# Minibinder variants against an immunity protein 30 domain

A tryptophan sat at the heart of the binding site on this target, an immunity protein 30 domain-containing protein from Prevotellaceae. Around it lay an arginine, several aromatic residues and an acidic loop.

Target sequence: MDKIAEIKKEIEIIDTVDDSNISDLEALCEDIIELNNEGWDTAILMDPLFRILEKNPEFDFGMPGQIVHTLEKYYKKGLEQELFKSLNRKPTFYTLWMLNRIINGTSDSKEKECYLEMLRNILQMEIPDYLKEQTQYLINLYL

Starting three-helix minibinder: SDDDPNLTPFYKQAKRSDEGLIEDLRQLVKAKGSPKLEKLYAELAEAYEAGSAYKAYLALISELKRQ

The two are predicted to dock like this:
């Protein structure tokens, strides 16, 4: 009956993503997009998708792949707040990539500085060297 | 749905961001003139076209920092 609650539950039980289940996860993302297009409020589904990225920090979801594409449907509709929560929990390659795409398209200087400050804060977190290198590279793009 | 002209402002912004980043890397590699960097960039360009650039991107960034 409640399709959104069913999708949420199906995403939440996924811990490890691999070749055996990535297509199922991508199909769930297509279902989210379809419900969103039909006018349903699907924003609650962002959190479990971000947690998939956090639980699978080294999985290649694509460039950037269906999870990120689905999340980016919420741009200016709650995406930024949930992305900041995810980055504060556990920065990943994909969530840093998403932050950079948002910064690159931001013209308001106060808003842009807020995002750049988030990059600087991430650099100070206890994260793997490859993420420090990515974060520093992204900071350097805006100097 | 599938063929909807889904050129939302964010989609265009995100695509432009990715293209700019790839071009920035190309310029940095060209300036250094290193055969190793040129090979890594060629691998990135191929992987980006194939939709799977994550590892190639990180390898290039790491080598740029080392040089």
């Amino acid at each position: 009956m409640d399709k959104i609650a069913e999708i949420k539950k199906e995403i939440e039980i996924i811990d490890t993503v691999d070749d055996s289940n990535i297509s199922d996860l991508e199909a769930l993302c297509e279902d989210i997009i379809e419900l969103n297009n039909e006018g349903w409020d699907t924003a609650i589904l962002m959190d479990p998708l971000f947690r998939i990225l956090e639980k699978n920090p080294e999985f290649d979801f694509g460039m950037p792949g269906q999870i990120v594409h689905t999340l980016e449907k919420y741009y200016k509709k709650g995406l930024e707040q949930e992305l900041f929560k995810s980055l504060n929990r556990k920065p990943t390659f994909y969530t840093l990539w998403m932050l950079n795409r948002i910064i690159n398209g931001t013209s308001d200087s106060k808003e842009k500085e807020c995002y750049l400050e988030m990059l600087r804060n991430i650099l100070q977190m206890e994260i793997p060297d490859y993420l420090k290198e990515q974060t520093q590279y992204l900071i350097n793009l805006y100097l | 749905s599938d063929d909807d002209p889904n050129l939302t402002p964010f989609y265009k912004q995100a695509k432009r961001s990715d293209e700019g980043l790839i071009e920035d890397l190309r310029q940095l590699v060209k300036a250094k003139g290193s055969p190793k960097l040129e090979k890594l960039y060629a691998e990135l360009a191929e992987a980006y076209e194939a939709g799977s650039a994550y590892k190639a991107y990180l390898a290039l960034i790491s080598e740029l920092k080392r040089q």

All structures were computed, and each outcome came from a prediction model's rating of the interface, with nothing measured. Every candidate was made by mutating the parent sequence, the best binder up to that point.

## 1. Y54M

Binder Tyr54, in helix 3, lay against target Glu58, Asp60 and Phe93. With methionine there, the modelled interaction became far stronger, and Y54M entered the parent sequence. Met54 kept those partners and added target Tyr94, perhaps because a flexible chain fitted better than a rigid ring.

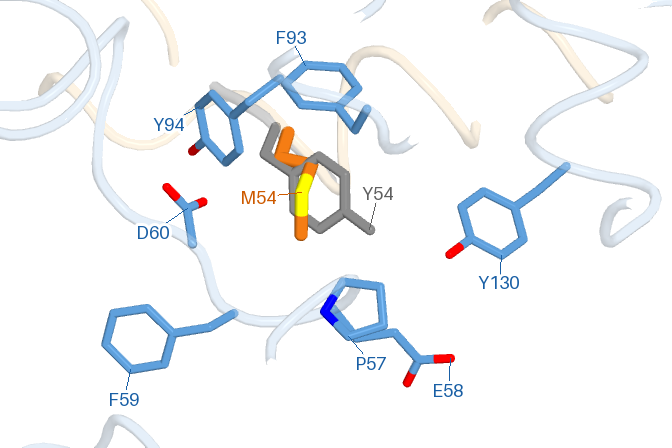
Y54M, with the old side chain in gray, the new in orange, and target residues including Glu58, Asp60, Phe93 and Tyr94 in blue. Here and below, any dashes link polar atoms that lie close in one sampled model; the text goes by what most predictions agree on, which may be fewer bonds.

## 2. F10Y

This mutation added a hydroxyl to binder Phe10, which touched target Glu72 and Tyr75 from helix 1. It was predicted to be neutral and was not kept. Tyr10 retained both contacts and hydrogen-bonded to Glu72, possibly only repaying the cost of shedding water.

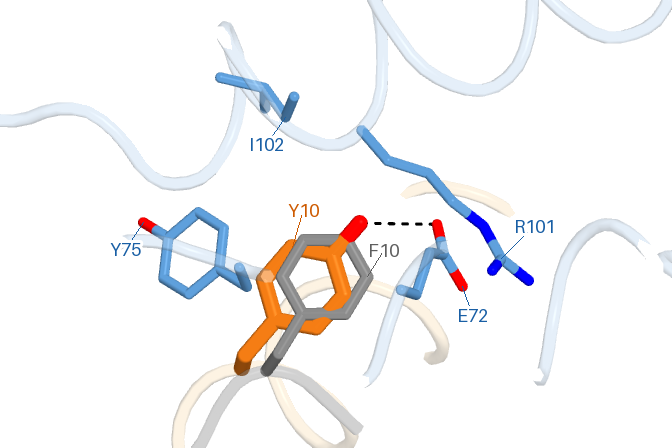
F10Y beside target Glu72 and Tyr75.

## 3. F10L

Leucine replaced the binder's Phe10 ring next to target Glu72 and Tyr75. The candidate scored far below the parent sequence. It could not be placed reliably on the target, suggesting that a smaller, branched side chain was a poor substitute for the ring.

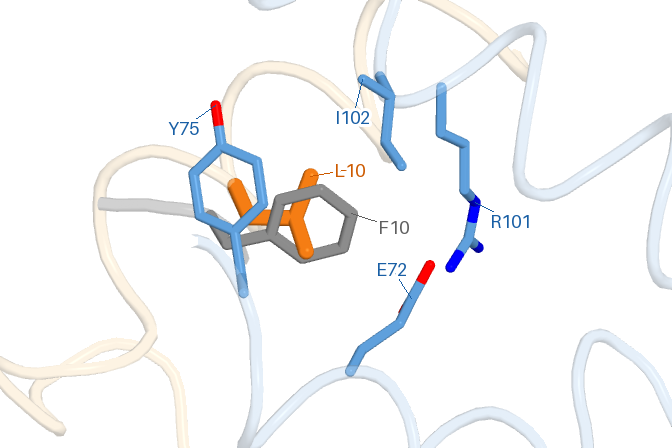
F10L with target Glu72, Tyr75, Arg101 and Ile102.

## 4. M54A

Binder Met54, in contact with target Glu58, Asp60, Phe93 and Tyr94, was shortened to alanine. The modelled interface deteriorated sharply. Ala54 reached only Phe93, so length probably mattered here. Binder Asp24 also lost its hydrogen bond to target Tyr137.

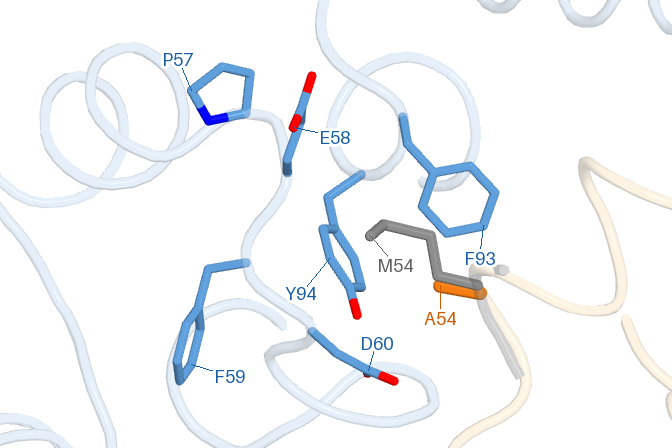
M54A near target Glu58, Asp60, Phe93 and Tyr94.

## 5. S1L+A14E

Binder Ser1, at the chain's tip, grazed target Asn37, while Ala14 in helix 1 rested on target Arg101. The double mutant underperformed badly in silico, and no dependable binding geometry emerged. Glutamate may have been too bulky beside Arg101 despite its complementary charge, but neither mutation was tested alone.

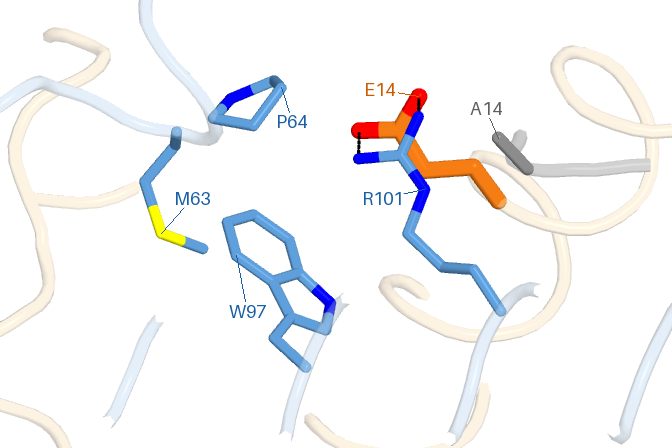
A14E with target Met63, Pro64, Trp97 and Arg101.

## 6. Q13R+M54R

Binder Gln13, in helix 1, touched target Gly105 and hydrogen-bonded to the Arg101 backbone; binder Met54 spanned the target's acidic loop, Phe93 and Tyr94. With arginine at both positions, the modelled interaction got much weaker. Arg13 bonded to the target backbone at Gly105, and Arg54 at Pro57 and Glu58. Contacts lost elsewhere, with target Arg101 and Leu141, may have outweighed these gains, though neither mutation could be singled out here.

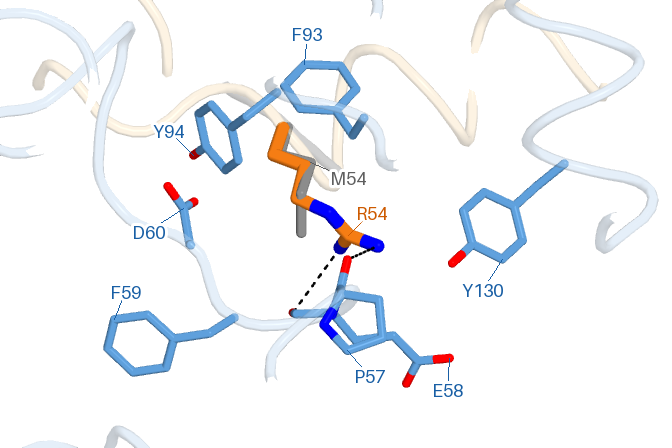
M54R alongside target Pro57, Glu58 and Phe93.

## 7. S17E

In helix 1, binder Ser17 hydrogen-bonded to target Asn100 and sat against Arg101 and Asn104. Glutamate was predicted to be strongly deleterious. It formed a salt bridge with Arg101 and a hydrogen bond to Asn104, but binder Asp24 lost target Tyr137 and Leu141. The longer side chain plausibly nudged the helix out of place.

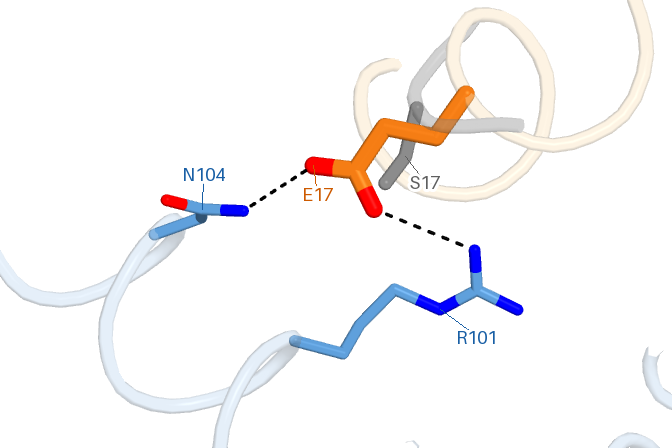
S17E by target Arg101 and Asn104, with the old binder superimposed on the new pose.

## 8. F10M+R16L

Two helix 1 residues changed: binder Phe10, which met target Glu72 and Tyr75, and Arg16, which had no consistent target partner. This candidate scored far below the parent sequence. Met10 kept both neighbours, while binder Tyr57 lost target Tyr137. Removing the ring was a plausible cause, although R16L could have contributed.

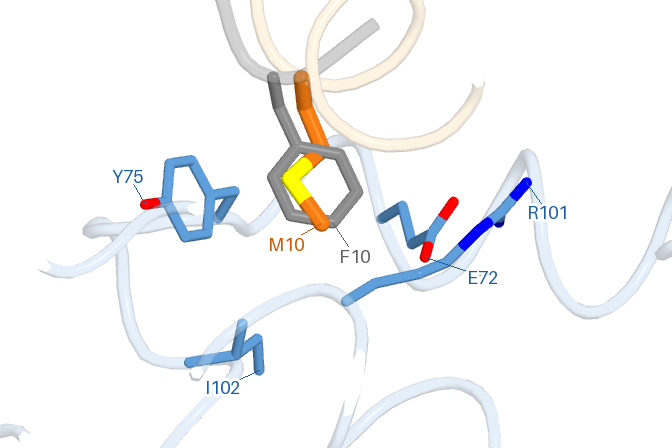
F10M next to target Glu72 and Tyr75.

## 9. D18Y

Binder Asp18, in helix 1, lay against target Trp97, hydrogen-bonded to it and formed a salt bridge with Arg101. Tyrosine made the modelled interaction far weaker. The binder shifted, with Tyr18 resting on target Met63, Pro64, Phe93 and Trp97. Nonpolar contact apparently could not replace the lost polar bonds.

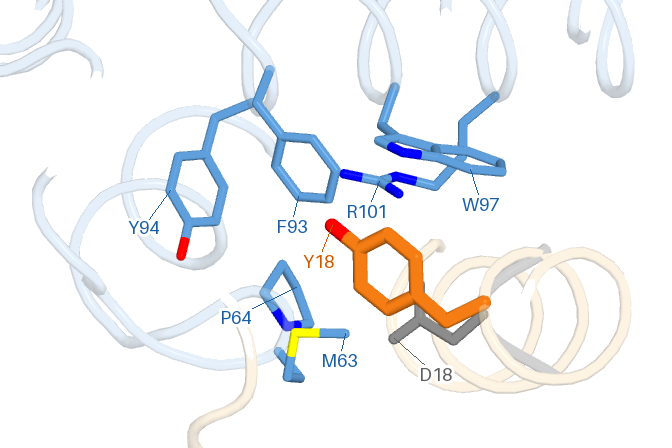
D18Y among target Met63, Pro64, Phe93 and Trp97, with the old binder overlaid on the new pose.

## 10. D18L

Leucine, similar in shape but nonpolar, replaced binder Asp18 beside target Trp97 and Arg101. The modelled interface deteriorated severely. The binder's placement became uncertain, probably because this side chain offered neither a hydrogen-bond acceptor nor a charge.

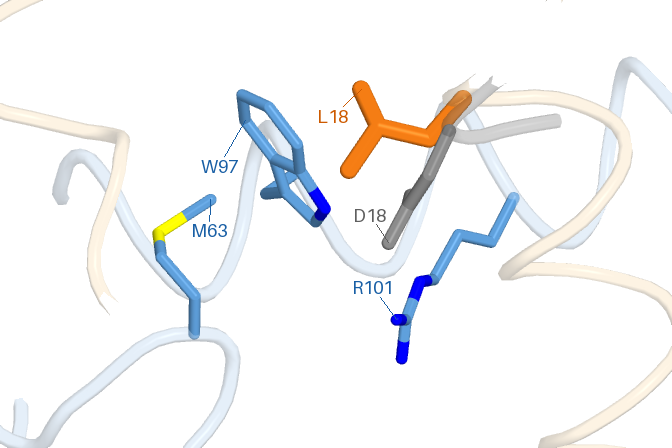
D18L with target Met63, Trp97 and Arg101, the variant overlaid on the earlier design's pose.

## 11. K65S

Binder Lys65, late in helix 3, formed a salt bridge with target Glu133. The serine candidate scored about level with the parent sequence, which stayed unchanged. Ser65 still touched Glu133 without the charge pairing, suggesting that this bridge contributed little.

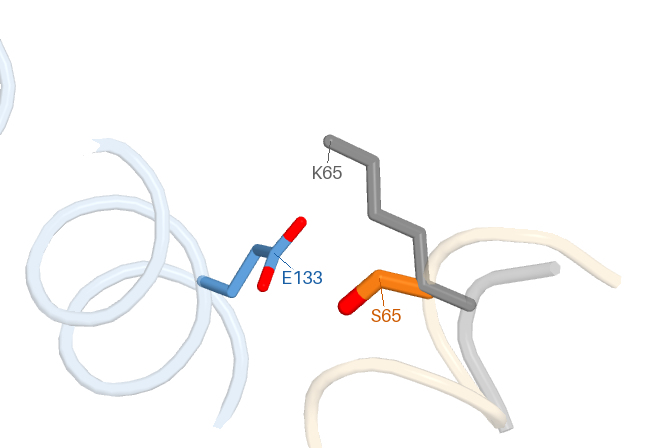
K65S opposite target Glu133.

## 12. D18E

This mutation lengthened binder Asp18, the partner of target Trp97 and Arg101, by one methylene. It was predicted to be highly deleterious, leaving no trustworthy arrangement of the complex. Since the charge was preserved, the carboxylate's exact reach probably mattered.

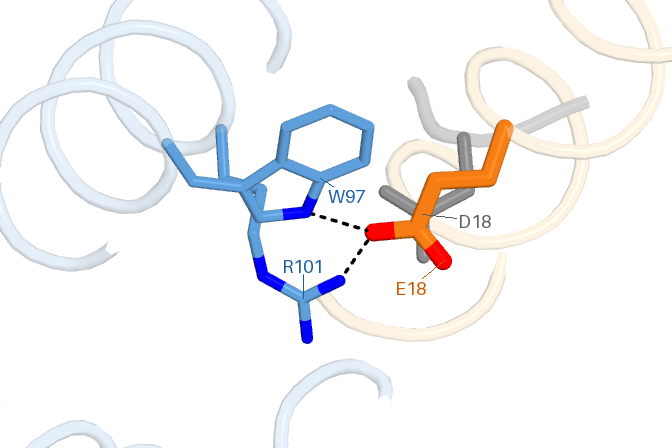
D18E beside target Trp97 and Arg101.

## 13. G51L

Binder Gly51, in the loop before helix 3, shared a backbone-to-backbone hydrogen bond with target Met63. The leucine candidate underperformed heavily in silico, and its position on the target was unresolved. Leucine may have clashed or disfavored a turn that glycine readily adopted.

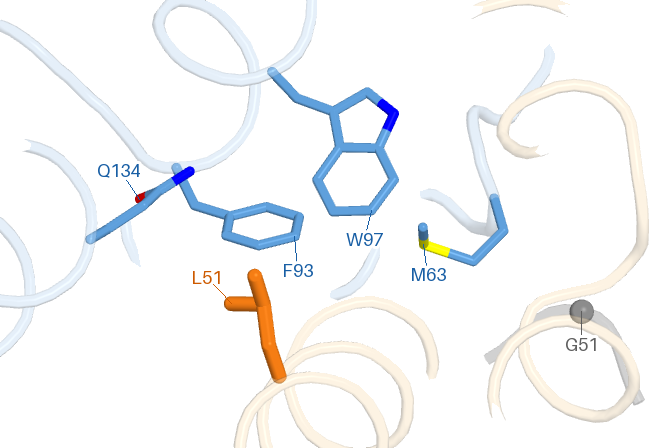
G51L near target Met63, Phe93 and Trp97, the variant superimposed on the earlier design's pose.

## 14. Y11E+Y57F

Binder Tyr11, in helix 1, made no lasting target contact, whereas Tyr57 in helix 3 met target Phe93, Trp97, Gln134 and Tyr137. The modelled interface improved, and both mutations were carried forward. Glu11 gained a salt bridge to target Lys73 and a hydrogen bond to His69; Phe57 kept the aromatic partners but not Gln134. The new charge pair, the less polar ring or both may have helped.

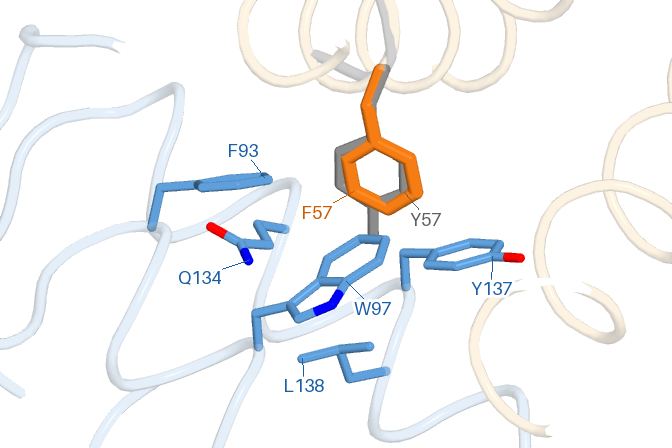
Y57F amid target Phe93, Trp97, Gln134 and Tyr137.

## 15. K55Y

Binder Lys55, in helix 3, only brushed target Glu58 and Asp60. Tyrosine left the modelled interaction essentially unchanged and was not retained. It hydrogen-bonded to the Glu58 backbone and leaned on Asp60, contacts perhaps too peripheral to matter.

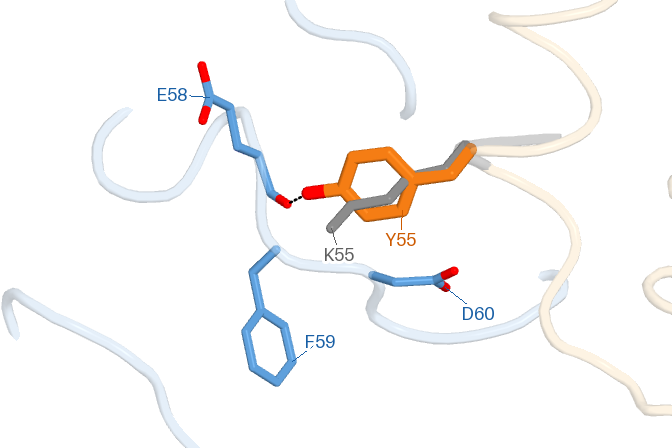
K55Y along target Glu58, Phe59 and Asp60.

## 16. F10Y

Tyrosine was tried again at binder Phe10, which now contacted target Glu72, Tyr75, Arg101 and Ile102. The mutation was predicted to be neutral, so phenylalanine stayed. Tyr10 kept these contacts and hydrogen-bonded to the Ile102 backbone; the ring seemed to matter more than the hydroxyl.

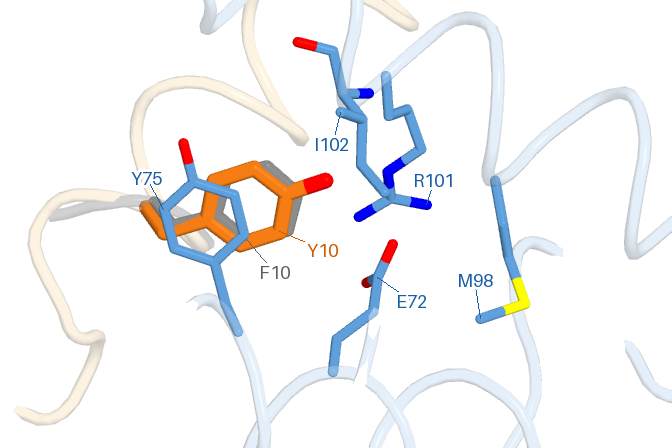
F10Y surrounded by target Glu72, Tyr75, Arg101 and Ile102.

## 17. L21I

Binder Leu21, in helix 1, nestled against target Trp97, Tyr137 and Leu141. The isoleucine candidate outperformed the parent sequence in silico and replaced it. Ile21 had the same partners, while elsewhere binder Gln13 gained a hydrogen bond to target Asn104 and binder Glu11 lost its bond to target His69. The contacts did not clearly explain the gain.

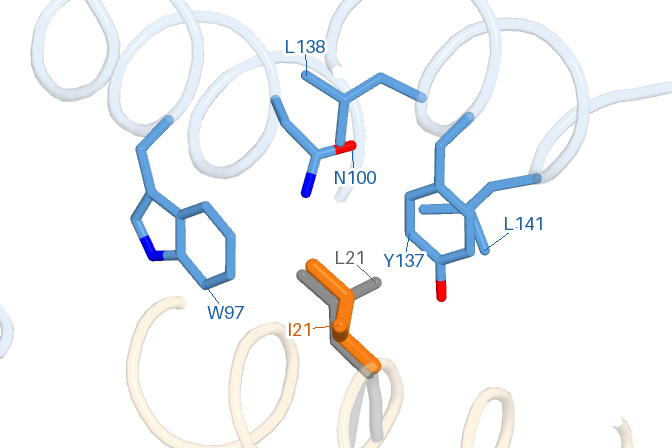
L21I against target Trp97, Tyr137 and Leu141.

## 18. M54R

Arginine, this time as a single mutation, replaced binder Met54 beside target Glu58, Asp60, Phe93 and Tyr94. The candidate scored roughly on a par with the parent sequence, and methionine remained. Arg54 touched Glu58 and Phe93 and bonded to the Glu58 backbone, its long chain probably standing in for methionine. This cast suspicion on Q13R in candidate 6, although the parent sequences differed.

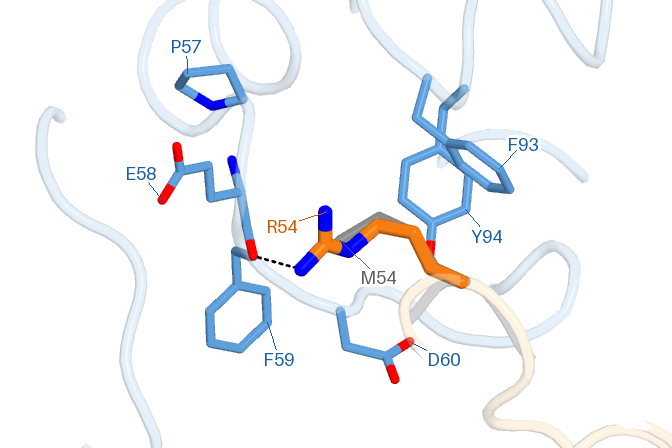
M54R with target Glu58, Asp60, Phe93 and Tyr94.

## The best design and what the predictions favored

Candidate 17, carrying Y11E+L21I+Y54M+Y57F, ranked highest. It scored far above the starting design and had a confidently predicted interface.

Final sequence: SDDDPNLTPFEKQAKRSDEGIIEDLRQLVKAKGSPKLEKLYAELAEAYEAGSAMKAFLALISELKRQ

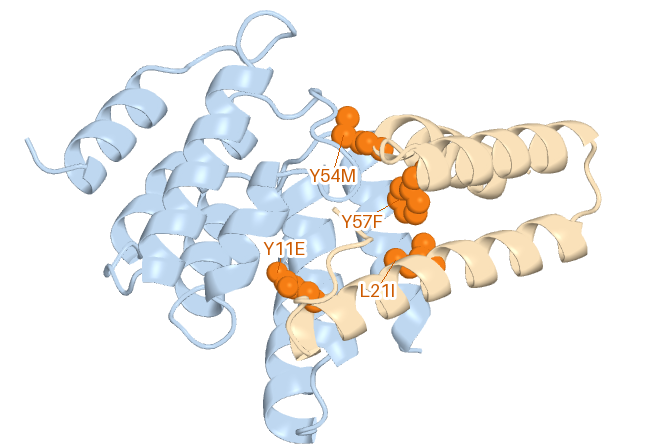
The whole final complex, with the target in pale blue, the binder in pale orange and side chains that differ from the start as orange spheres.

In binder helix 1, the predictions favored aspartate at 18, bonded to target Trp97 and Arg101; an aromatic ring at 10, against target Glu72 and Tyr75; and isoleucine over leucine at 21, on target Trp97, Tyr137 and Leu141. In helix 3, they favored a long, flexible side chain at 54, between the target's acidic loop and Phe93. Binder Glu11, facing target Lys73, and binder Phe57, in the target's aromatic cluster, were favored as a pair.

The predictions argued against replacing binder Asp18, even with glutamate, removing the ring at 10, or placing alanine or tyrosine at 54. Binder Ser17 and Gly51 appeared best left small, as did Ala14 on less certain evidence. Positions 55 and 65 tolerated the changes tried, and an extra hydrogen bond or salt bridge was no guarantee of a stronger modelled interaction.